# Designing a minibinder against a bacterial alpha-mannosidase

The target is a bacterial alpha-mannosidase, an enzyme that removes mannose from sugar chains, and the sequence shown may be a single domain of it. The site consists of beta strands and adjoining loops, with hydrophobic and polar side chains intermixed.

Target sequence: MFNQALVIEAVKLAEDGSGDVIVRLYESLGERSTGLITANFESRMVQSVDLLERPVEAPGVKPGVGAAELTLRPFQLVTLRFSR

The starting binder, 93 residues long: DDITIVIFPFPDDKLIIAIAISKNKPVIFAARYKDDDDDEELEFELAEIDDKDEEDIVKEFQEFLEKYLGEYLSQKDIEELVKALEELLDQLD

This is the structural model for those sequences.
């Protein structure tokens, strides 16, 4: 089932030229929402990042290999990095 | 409550294509990174799923790929992207 609460806002390549992928998303319904985000390529790590695309801890983001588990608060914005 | 996003990175061409569902619409993100200071990003919304048949949505996507990204994508790349869209649309039953 598709999760309508979580909205992908942007997808881009990382600024450092590594080939990593940056995904920006947010909770859109004003509710606490959970989900799992994955991609169709092998990823060594999926984790939250700051505006400089550097790893940080973010509330409700559980990083992992190949996927990240998300438990987002209402309207929470998260930036994720899919490392190759 | 899974988020589904399908990402096709083409790093040698400095290109990324992603397909996601946003607000009941398939949305295509395409970004090209040039070797100069400016990046080009394209975002393309397909028709809302309820407005058109799946076949029409898939055809629109394929035409977009051929028109705007055809010089970077092989026919096999296009077929894989179309298959990915079809799989995402099937998840919306």
């Amino acid at each position: 089932m598709f999760n309508q609460a979580l909205v992908i806002e942007a997808v881009k390549l990382a600024e450092d030229g590594s080939g990593d992928v940056i995904v920006r998303l947010y909770e859109s319904l004003g509710e606490r929402s959970t989900g799992l985000i994955t991609a169709n390529f092998e990823s060594r790590m999926v984790q939250s990042v700051d505006l400089l695309e550097r790893p940080v801890e973010a509330p409700g983001v559980k990083p992992g290999v190949g996927a990240a588990e998300l438990t987002l608060r209402p309207f929470q914005l998260v930036t994720l990095r899919f490392s190759r | 409550d899974d988020i589904t996003i399908v990402i096709f990175p083409f790093p040698d061409d400095k290109l990324i294509i992603a397909i996601a569902i946003s607000k009941n619409k398939p949305v295509i993100f395409a970004a090209r990174y040039k070797d100069d200071d400016d990046d080009e990003e394209l975002e393309f919304e397909l028709a809302e799923i309820d407005d058109k048949d799946e076949e029409d949505i898939v055809k629109e996507f394929q035409e977009f790929l051929e028109k705007y990204l055809g010089e970077y994508l092989s026919q096999k790349d296009i077929e894989e992207l179309v298959k990915a869209l079809e799989e995402l649309l099937d998840q919306l039953d």

All structures and outcomes here are computed, and none has been measured experimentally. Each variant is built on, and compared with, the best design so far, called the incumbent.

## Variant 1

Problem: Explain what threonine in place of the binder's Ile3 does to binding.

Solution: It greatly enhances predicted binding. Like isoleucine, threonine rests against target Leu6 and forms a backbone hydrogen bond with Leu36. The pose shifts, however, and both its backbone and binder Asp2 now bond to target Thr34. Threonine is smaller and more polar but still suits a strand, which may let the pairing extend. This becomes the incumbent.

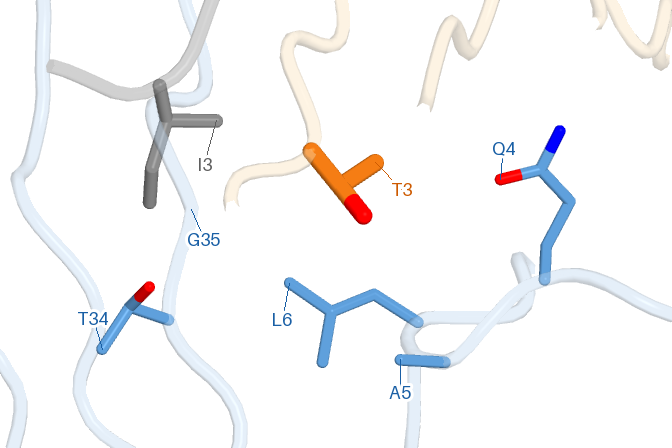
Threonine (orange) in place of Ile3 (gray, old binder overlaid on the new pose), near target Leu6 and Thr34 (blue). Each close-up shows one of several predicted models, with close polar atoms joined by dashes; the discussion ignores those that don't recur across predictions.

## Variant 2

Problem: Does a variant with arginine in place of Ile7 and phenylalanine in place of Tyr33 outperform the incumbent?

Solution: No, it is predicted to underperform. Ile7 sits against target Val23, Ile37, Phe41 and Phe82, with backbone bonds to Thr38 and Asn40. In a different pose, arginine instead bonds to the backbone of target Ile8, while position 33 leaves target Leu13 for Phe2 and Asn3. Charge probably suits the hydrophobic patch poorly, though either replacement could contribute.

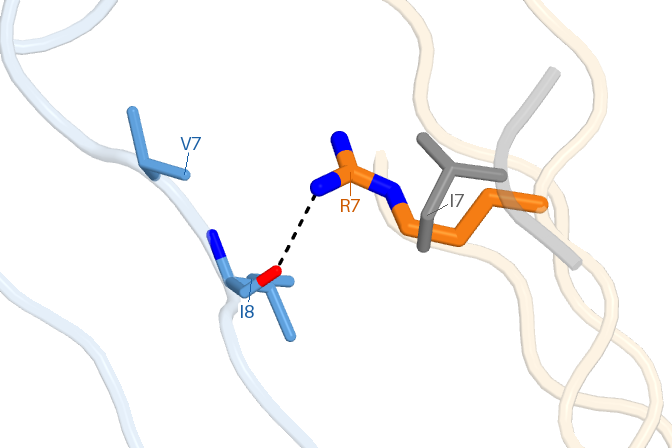
Arginine in place of Ile7, with the old binder overlaid, near target Val7 and Ile8.

## Variant 3

Problem: Categorise serine in place of Pro26: affinity-enhancing, affinity-reducing or affinity-neutral.

Solution: Strongly affinity-reducing in the prediction, with no reliable pose. Pro26, in the binder's third strand, only grazes target Gln4, so contacts hardly explain this. Its rigid ring may help shape the binder.

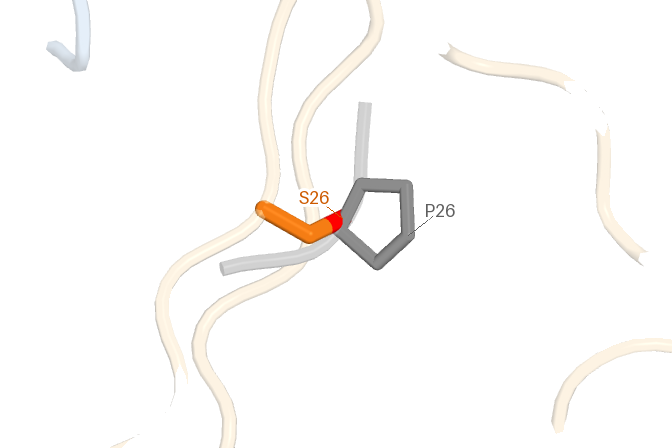
Serine in place of Pro26, with no target residue close enough to draw.

## Variant 4

Problem: Say we put asparagine in place of Ala20. Gain, loss or no real change?

Solution: A large predicted gain. Alanine, in the second strand, merely brushes target Gln4, whereas asparagine hydrogen-bonds to the backbone of target Leu6. Binder Ser22 also engages target Gln4 and Ala5, although binder Ile7 loses target Phe41. The amide plausibly satisfies an exposed backbone group, which a methyl cannot do. Asn20 joins the incumbent.

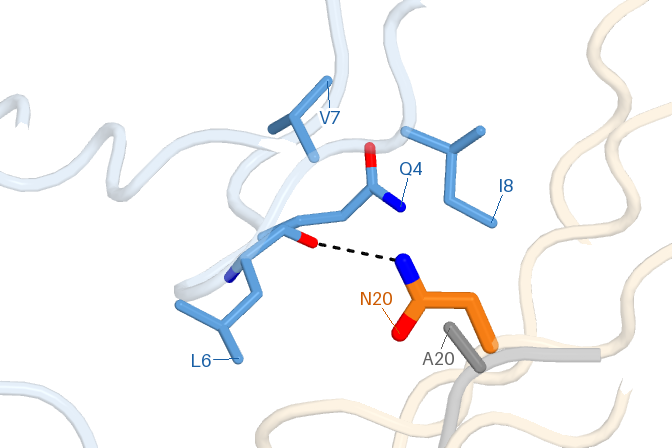
Asparagine in place of Ala20, beside target Gln4, Leu6, Val7 and Ile8.

## Variant 5

Problem: Predict the consequence for target engagement of tyrosine in place of Pro9 and histidine in place of Tyr33.

Solution: Probably stronger engagement. Tyrosine keeps proline's contacts with target Val21 and Phe41 and also reaches Leu13 and Arg84. Histidine, like its predecessor, lies against target Leu13, and binder Ile7 regains target Phe41. Wider coverage by the Tyr9 ring is a plausible cause, but neither replacement is tested alone. Both are carried forward.

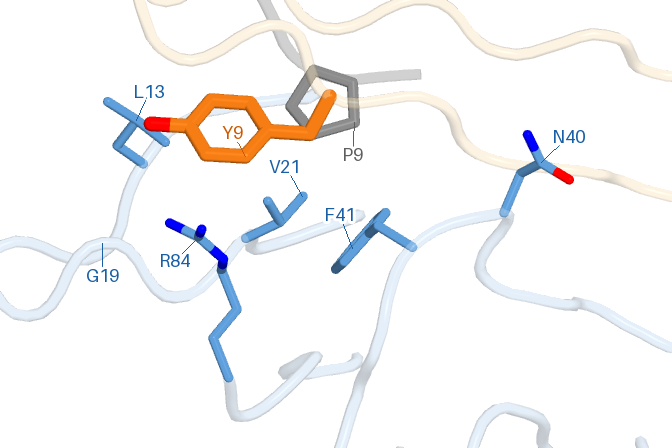
Tyrosine in place of Pro9, among target Leu13, Val21, Phe41 and Arg84.

## Variant 6

Problem: What do glutamate in place of Ser22 and lysine in place of Phe29 do to binding?

Solution: They severely impair predicted binding. Glutamate keeps serine's contact with target Gln4 and its bond to the Ala5 backbone. Phe29, in the third strand, covers target Ile8, Glu9, Ala10 and Val11, but lysine reaches only Ile8 and Glu9. Lost hydrophobic cover may matter, though the two effects cannot be separated.

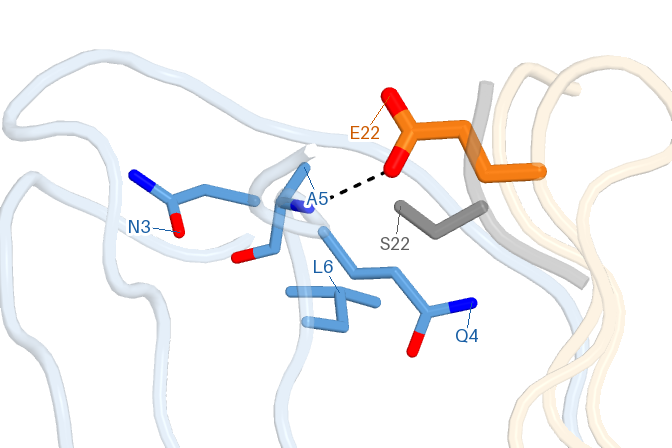
Glutamate in place of Ser22, near target Gln4 and Ala5.

## Variant 7

Problem: Does leucine in place of Phe29 outperform the incumbent?

Solution: No, it falls far behind in the prediction. Leucine retains target Ile8, Ala10 and Val11 but loses Glu9. Being hydrophobic is apparently not enough, and phenylalanine's flat ring may fit this strand better than a branched chain.

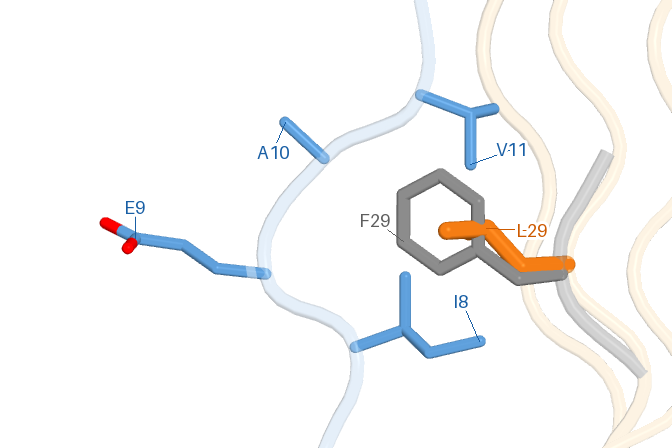
Leucine in place of Phe29, facing target Ile8 through Val11.

## Variant 8

Problem: Is glutamine in place of Ile7 affinity-enhancing, affinity-reducing or affinity-neutral?

Solution: Sharply affinity-reducing, as modelled. Isoleucine nestles among target Val23, Ile37, Phe41 and Phe82, while glutamine yields no convincing pose. Together with the arginine variant, this suggests that the patch needs a nonpolar partner.

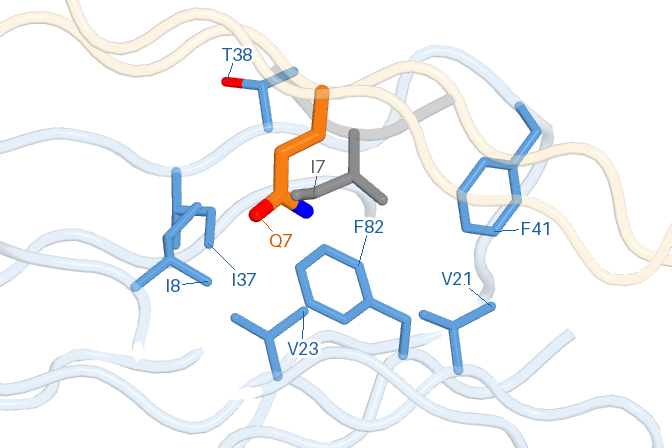
Glutamine in place of Ile7, laid onto the earlier pose among target Val23, Ile37, Phe41 and Phe82.

## Variant 9

Problem: Suppose we put histidine in place of Arg32 and valine in place of Ala84. Gain, loss or no real change?

Solution: A predicted loss. Position 32 makes no lasting target contact in either form, and position 84, in the second helix, gains only a glancing touch on target Asn40. The contacts leave the result unexplained.

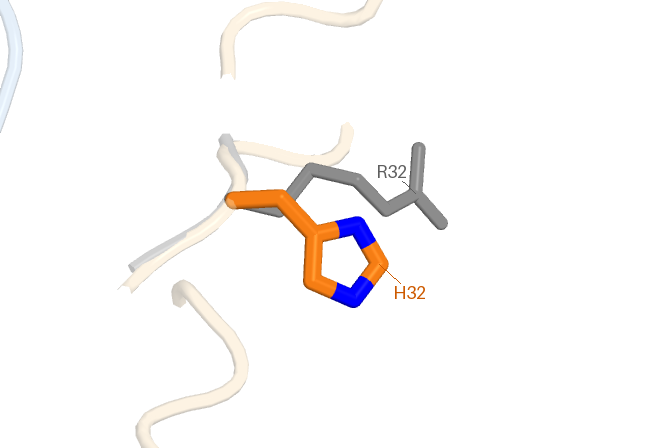
Histidine in place of Arg32, with no target residue within drawing range.

## Variant 10

Problem: Predict how leucine in place of Ala47 affects target engagement.

Solution: Probably weaker engagement. Neither side chain at this loop position steadily meets the target, yet binder Ala31 loses target Val11. The added bulk may act indirectly through the binder's fold.

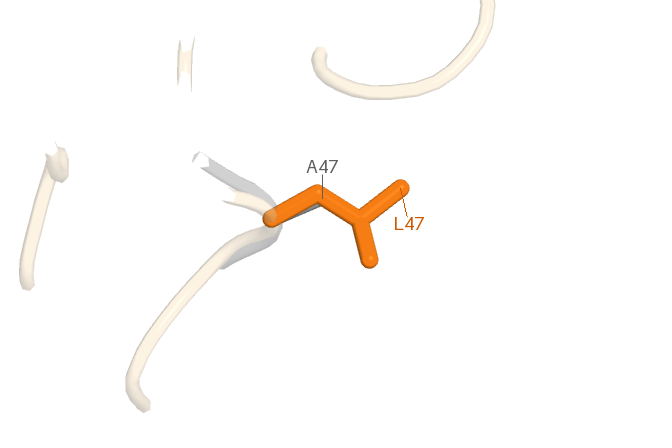
Leucine in place of Ala47, with no target residue near enough to show.

## Variant 11

Problem: Explain what tryptophan in place of Phe29 and glutamate in place of Ala31 do to binding.

Solution: They greatly impair predicted binding. Tryptophan keeps target Ile8, Ala10 and Val11 but loses Glu9. Position 31 trades its packing on target Val11 for a hydrogen bond to that residue's backbone, and binder Ile7 loses target Phe41. The two larger side chains may crowd the strand, though their shares are unknown.

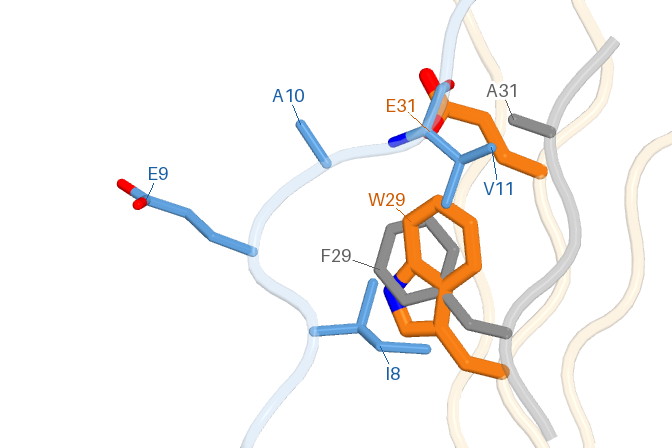
Tryptophan in place of Phe29 and glutamate in place of Ala31, along target Ile8 through Val11.

## Variant 12

Problem: Does phenylalanine in place of Glu45 beat the incumbent?

Solution: No, its predicted binding is weaker. Glutamate, in the fourth strand, only skims target Met1, and the ring finds no steady partner. Binder Asn20 and His33 gain hydrogen bonds while Ala31 loses target Val11, so the contacts give no clear cause.

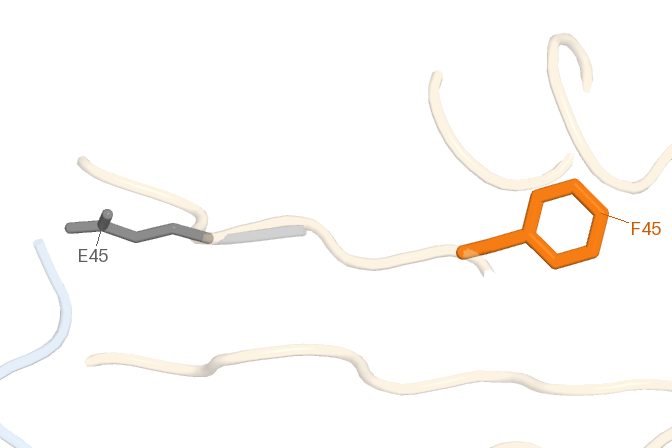
Phenylalanine in place of Glu45, with the old binder overlaid and no target residue close enough to draw.

## Variant 13

Problem: Categorise leucine in place of Ala31 by its effect on affinity.

Solution: Strongly affinity-reducing, by prediction. Both residues touch target Val11, but with leucine the contacts rearrange elsewhere. Binder Val6 and Ile7 pick up target Ala39, while binder Ile7, Tyr9 and Lys14 lose target Phe41, Val21 and Leu13, respectively. As the glutamate variant also hints, there may be room here only for a small side chain.

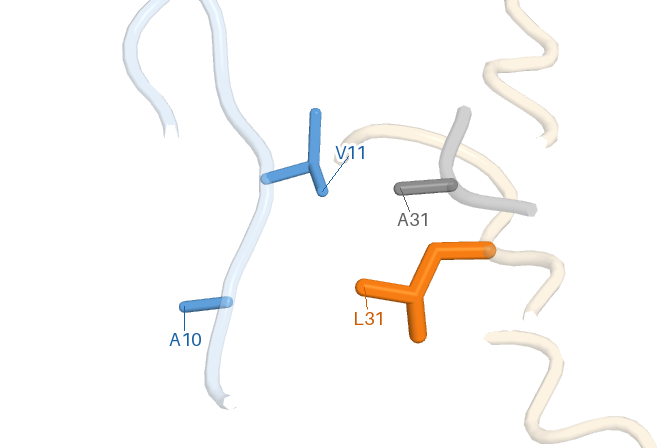
Leucine in place of Ala31, beside target Ala10 and Val11.

## Variant 14

Problem: Say we engineer glutamate in place of Ser22 and isoleucine in place of His33. Gain, loss or no real change?

Solution: A large predicted loss. Glutamate keeps the bond to the target's Ala5 backbone but packs against Ala5 instead of Gln4. Isoleucine preserves the contact with target Leu13. Binder Ile7 and Tyr9 lose target Phe41 and Val21, suggesting poorer seating that cannot be assigned to either replacement.

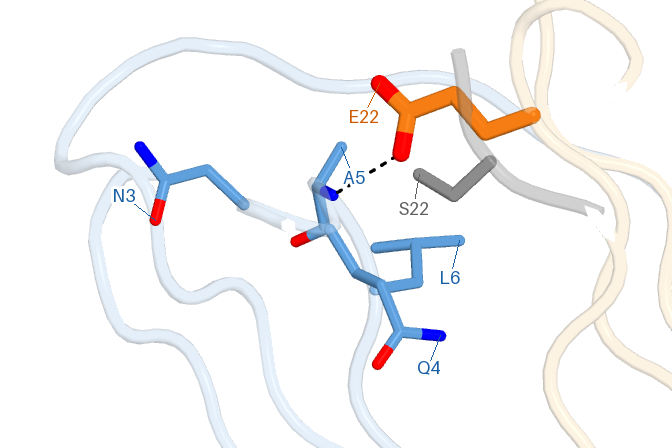
Glutamate in place of Ser22, alongside target Asn3 through Leu6.

## Variant 15

Problem: Predict the consequence for engagement of glutamate in place of Ser22 with leucine in place of Ala47.

Solution: Probably much weaker engagement. Position 22 retains target Gln4 and Ala5, and position 47 stays out of steady contact. Binder Glu40 comes close to target Glu15, a potentially repulsive pairing. Leu47 alone costs less, which suggests that glutamate adds a penalty of its own.

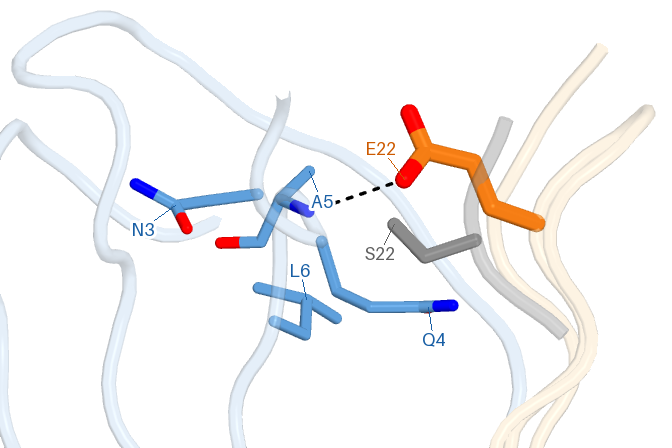
Glutamate in place of Ser22, next to target Gln4 and Ala5.

## Variant 16

Problem: What does proline in place of Val27 do to binding?

Solution: It badly impairs predicted binding. Valine leans on target Gln4, whereas proline has no lasting contact, and binder Ser22 loses target Gln4 too. Proline lacks a backbone NH and may distort the binder's third strand.

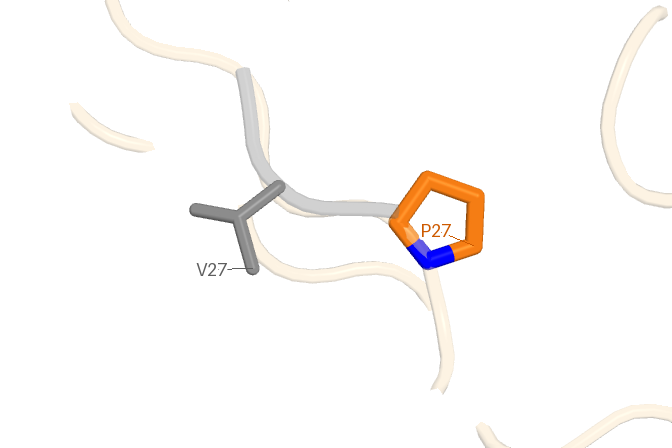
Proline in place of Val27, with the old binder overlaid and no target residue in drawing range.

## Variant 17

Problem: Does methionine in place of Phe29 outperform the incumbent?

Solution: No, it is predicted to underperform. Methionine holds target Ile8 and Val11 but gives up Glu9 and Ala10, again pointing to the value of phenylalanine's shape. It costs less than leucine despite touching less of the strand, a difference the contacts do not explain.

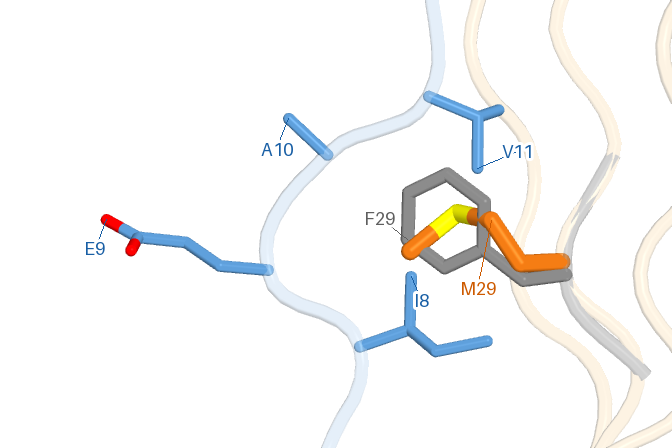
Methionine in place of Phe29, opposite target Ile8 through Val11.

## Variant 18

Problem: Categorise glutamate in place of Ser22 with isoleucine in place of Leu81 by its effect on affinity.

Solution: Strongly affinity-reducing in the model. Glutamate keeps serine's contacts and adds packing on target Ala5, while helix position 81 has no steady target partner either way. The contacts show no cause, but every variant carrying Glu22 fares far worse, making its size or charge suspect.

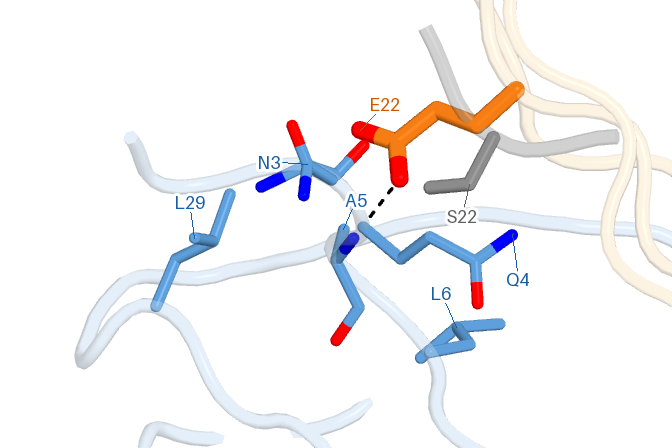
Glutamate in place of Ser22, near target Gln4, Ala5 and Leu29.

## Variant 19

Problem: Suppose we put glutamine in place of Ser22 and glycine in place of Lys23. Gain, loss or no real change?

Solution: A predicted loss. Glutamine keeps serine's contacts and also presses on target Ala5, while glycine gives up the loop lysine's contact with target Asn3. The drop is milder than with Glu22, perhaps because glutamine is uncharged, but the accompanying replacements differ.

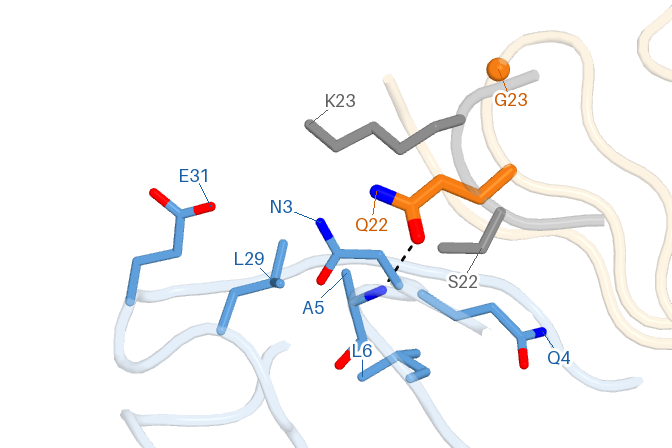
Glutamine in place of Ser22 and glycine in place of Lys23, near target Asn3, Gln4 and Ala5.

## The resulting design

The best design overall is variant 5, which carries Thr3, Tyr9, Asn20 and His33. It is predicted to bind far better than the starting design, with a confidently modelled interface.

Final sequence: DDTTIVIFYFPDDKLIIAINISKNKPVIFAARHKDDDDDEELEFELAEIDDKDEEDIVKEFQEFLEKYLGEYLSQKDIEELVKALEELLDQLD

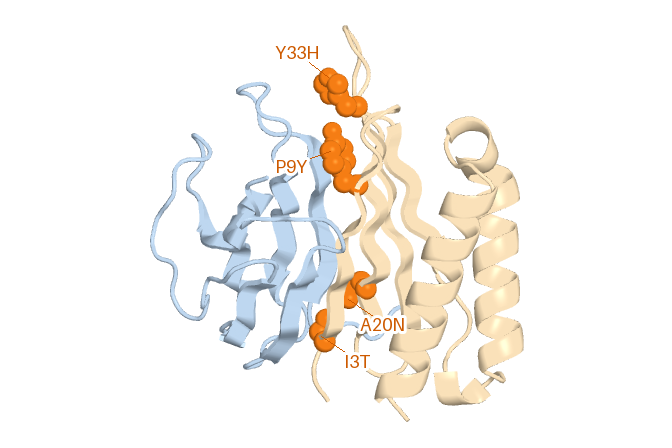
The final complex, with the target pale blue, the binder pale orange and the side chains that differ from the start as orange spheres.

## What this target wants

The predictions favor a first strand whose backbone pairs with the target from Thr34 to Asn40, with threonine at binder position 3 and isoleucine at 5 and 7. Ile7 fills the hydrophobic patch around target Phe41 and Phe82. Tyr9, favored together with His33, extends the cover to target Leu13 and Arg84.

Along target Ile8 to Leu13, the predictions favor hydrophobic packing from binder Ile16, the ring of Phe29 and the small Ala31. Near target Gln4 to Leu6, they favor compact polar side chains, binder Asn20 and Ser22, that bond to the target's backbone.

They disfavor polar or charged side chains at binder position 7, substitutes for Phe29, bulk at 31, proline at 27, the loss of Pro26 and, probably, glutamate at 22. Larger hydrophobic residues at 45 and 47, at or beyond the interface's edge, also weaken predicted binding.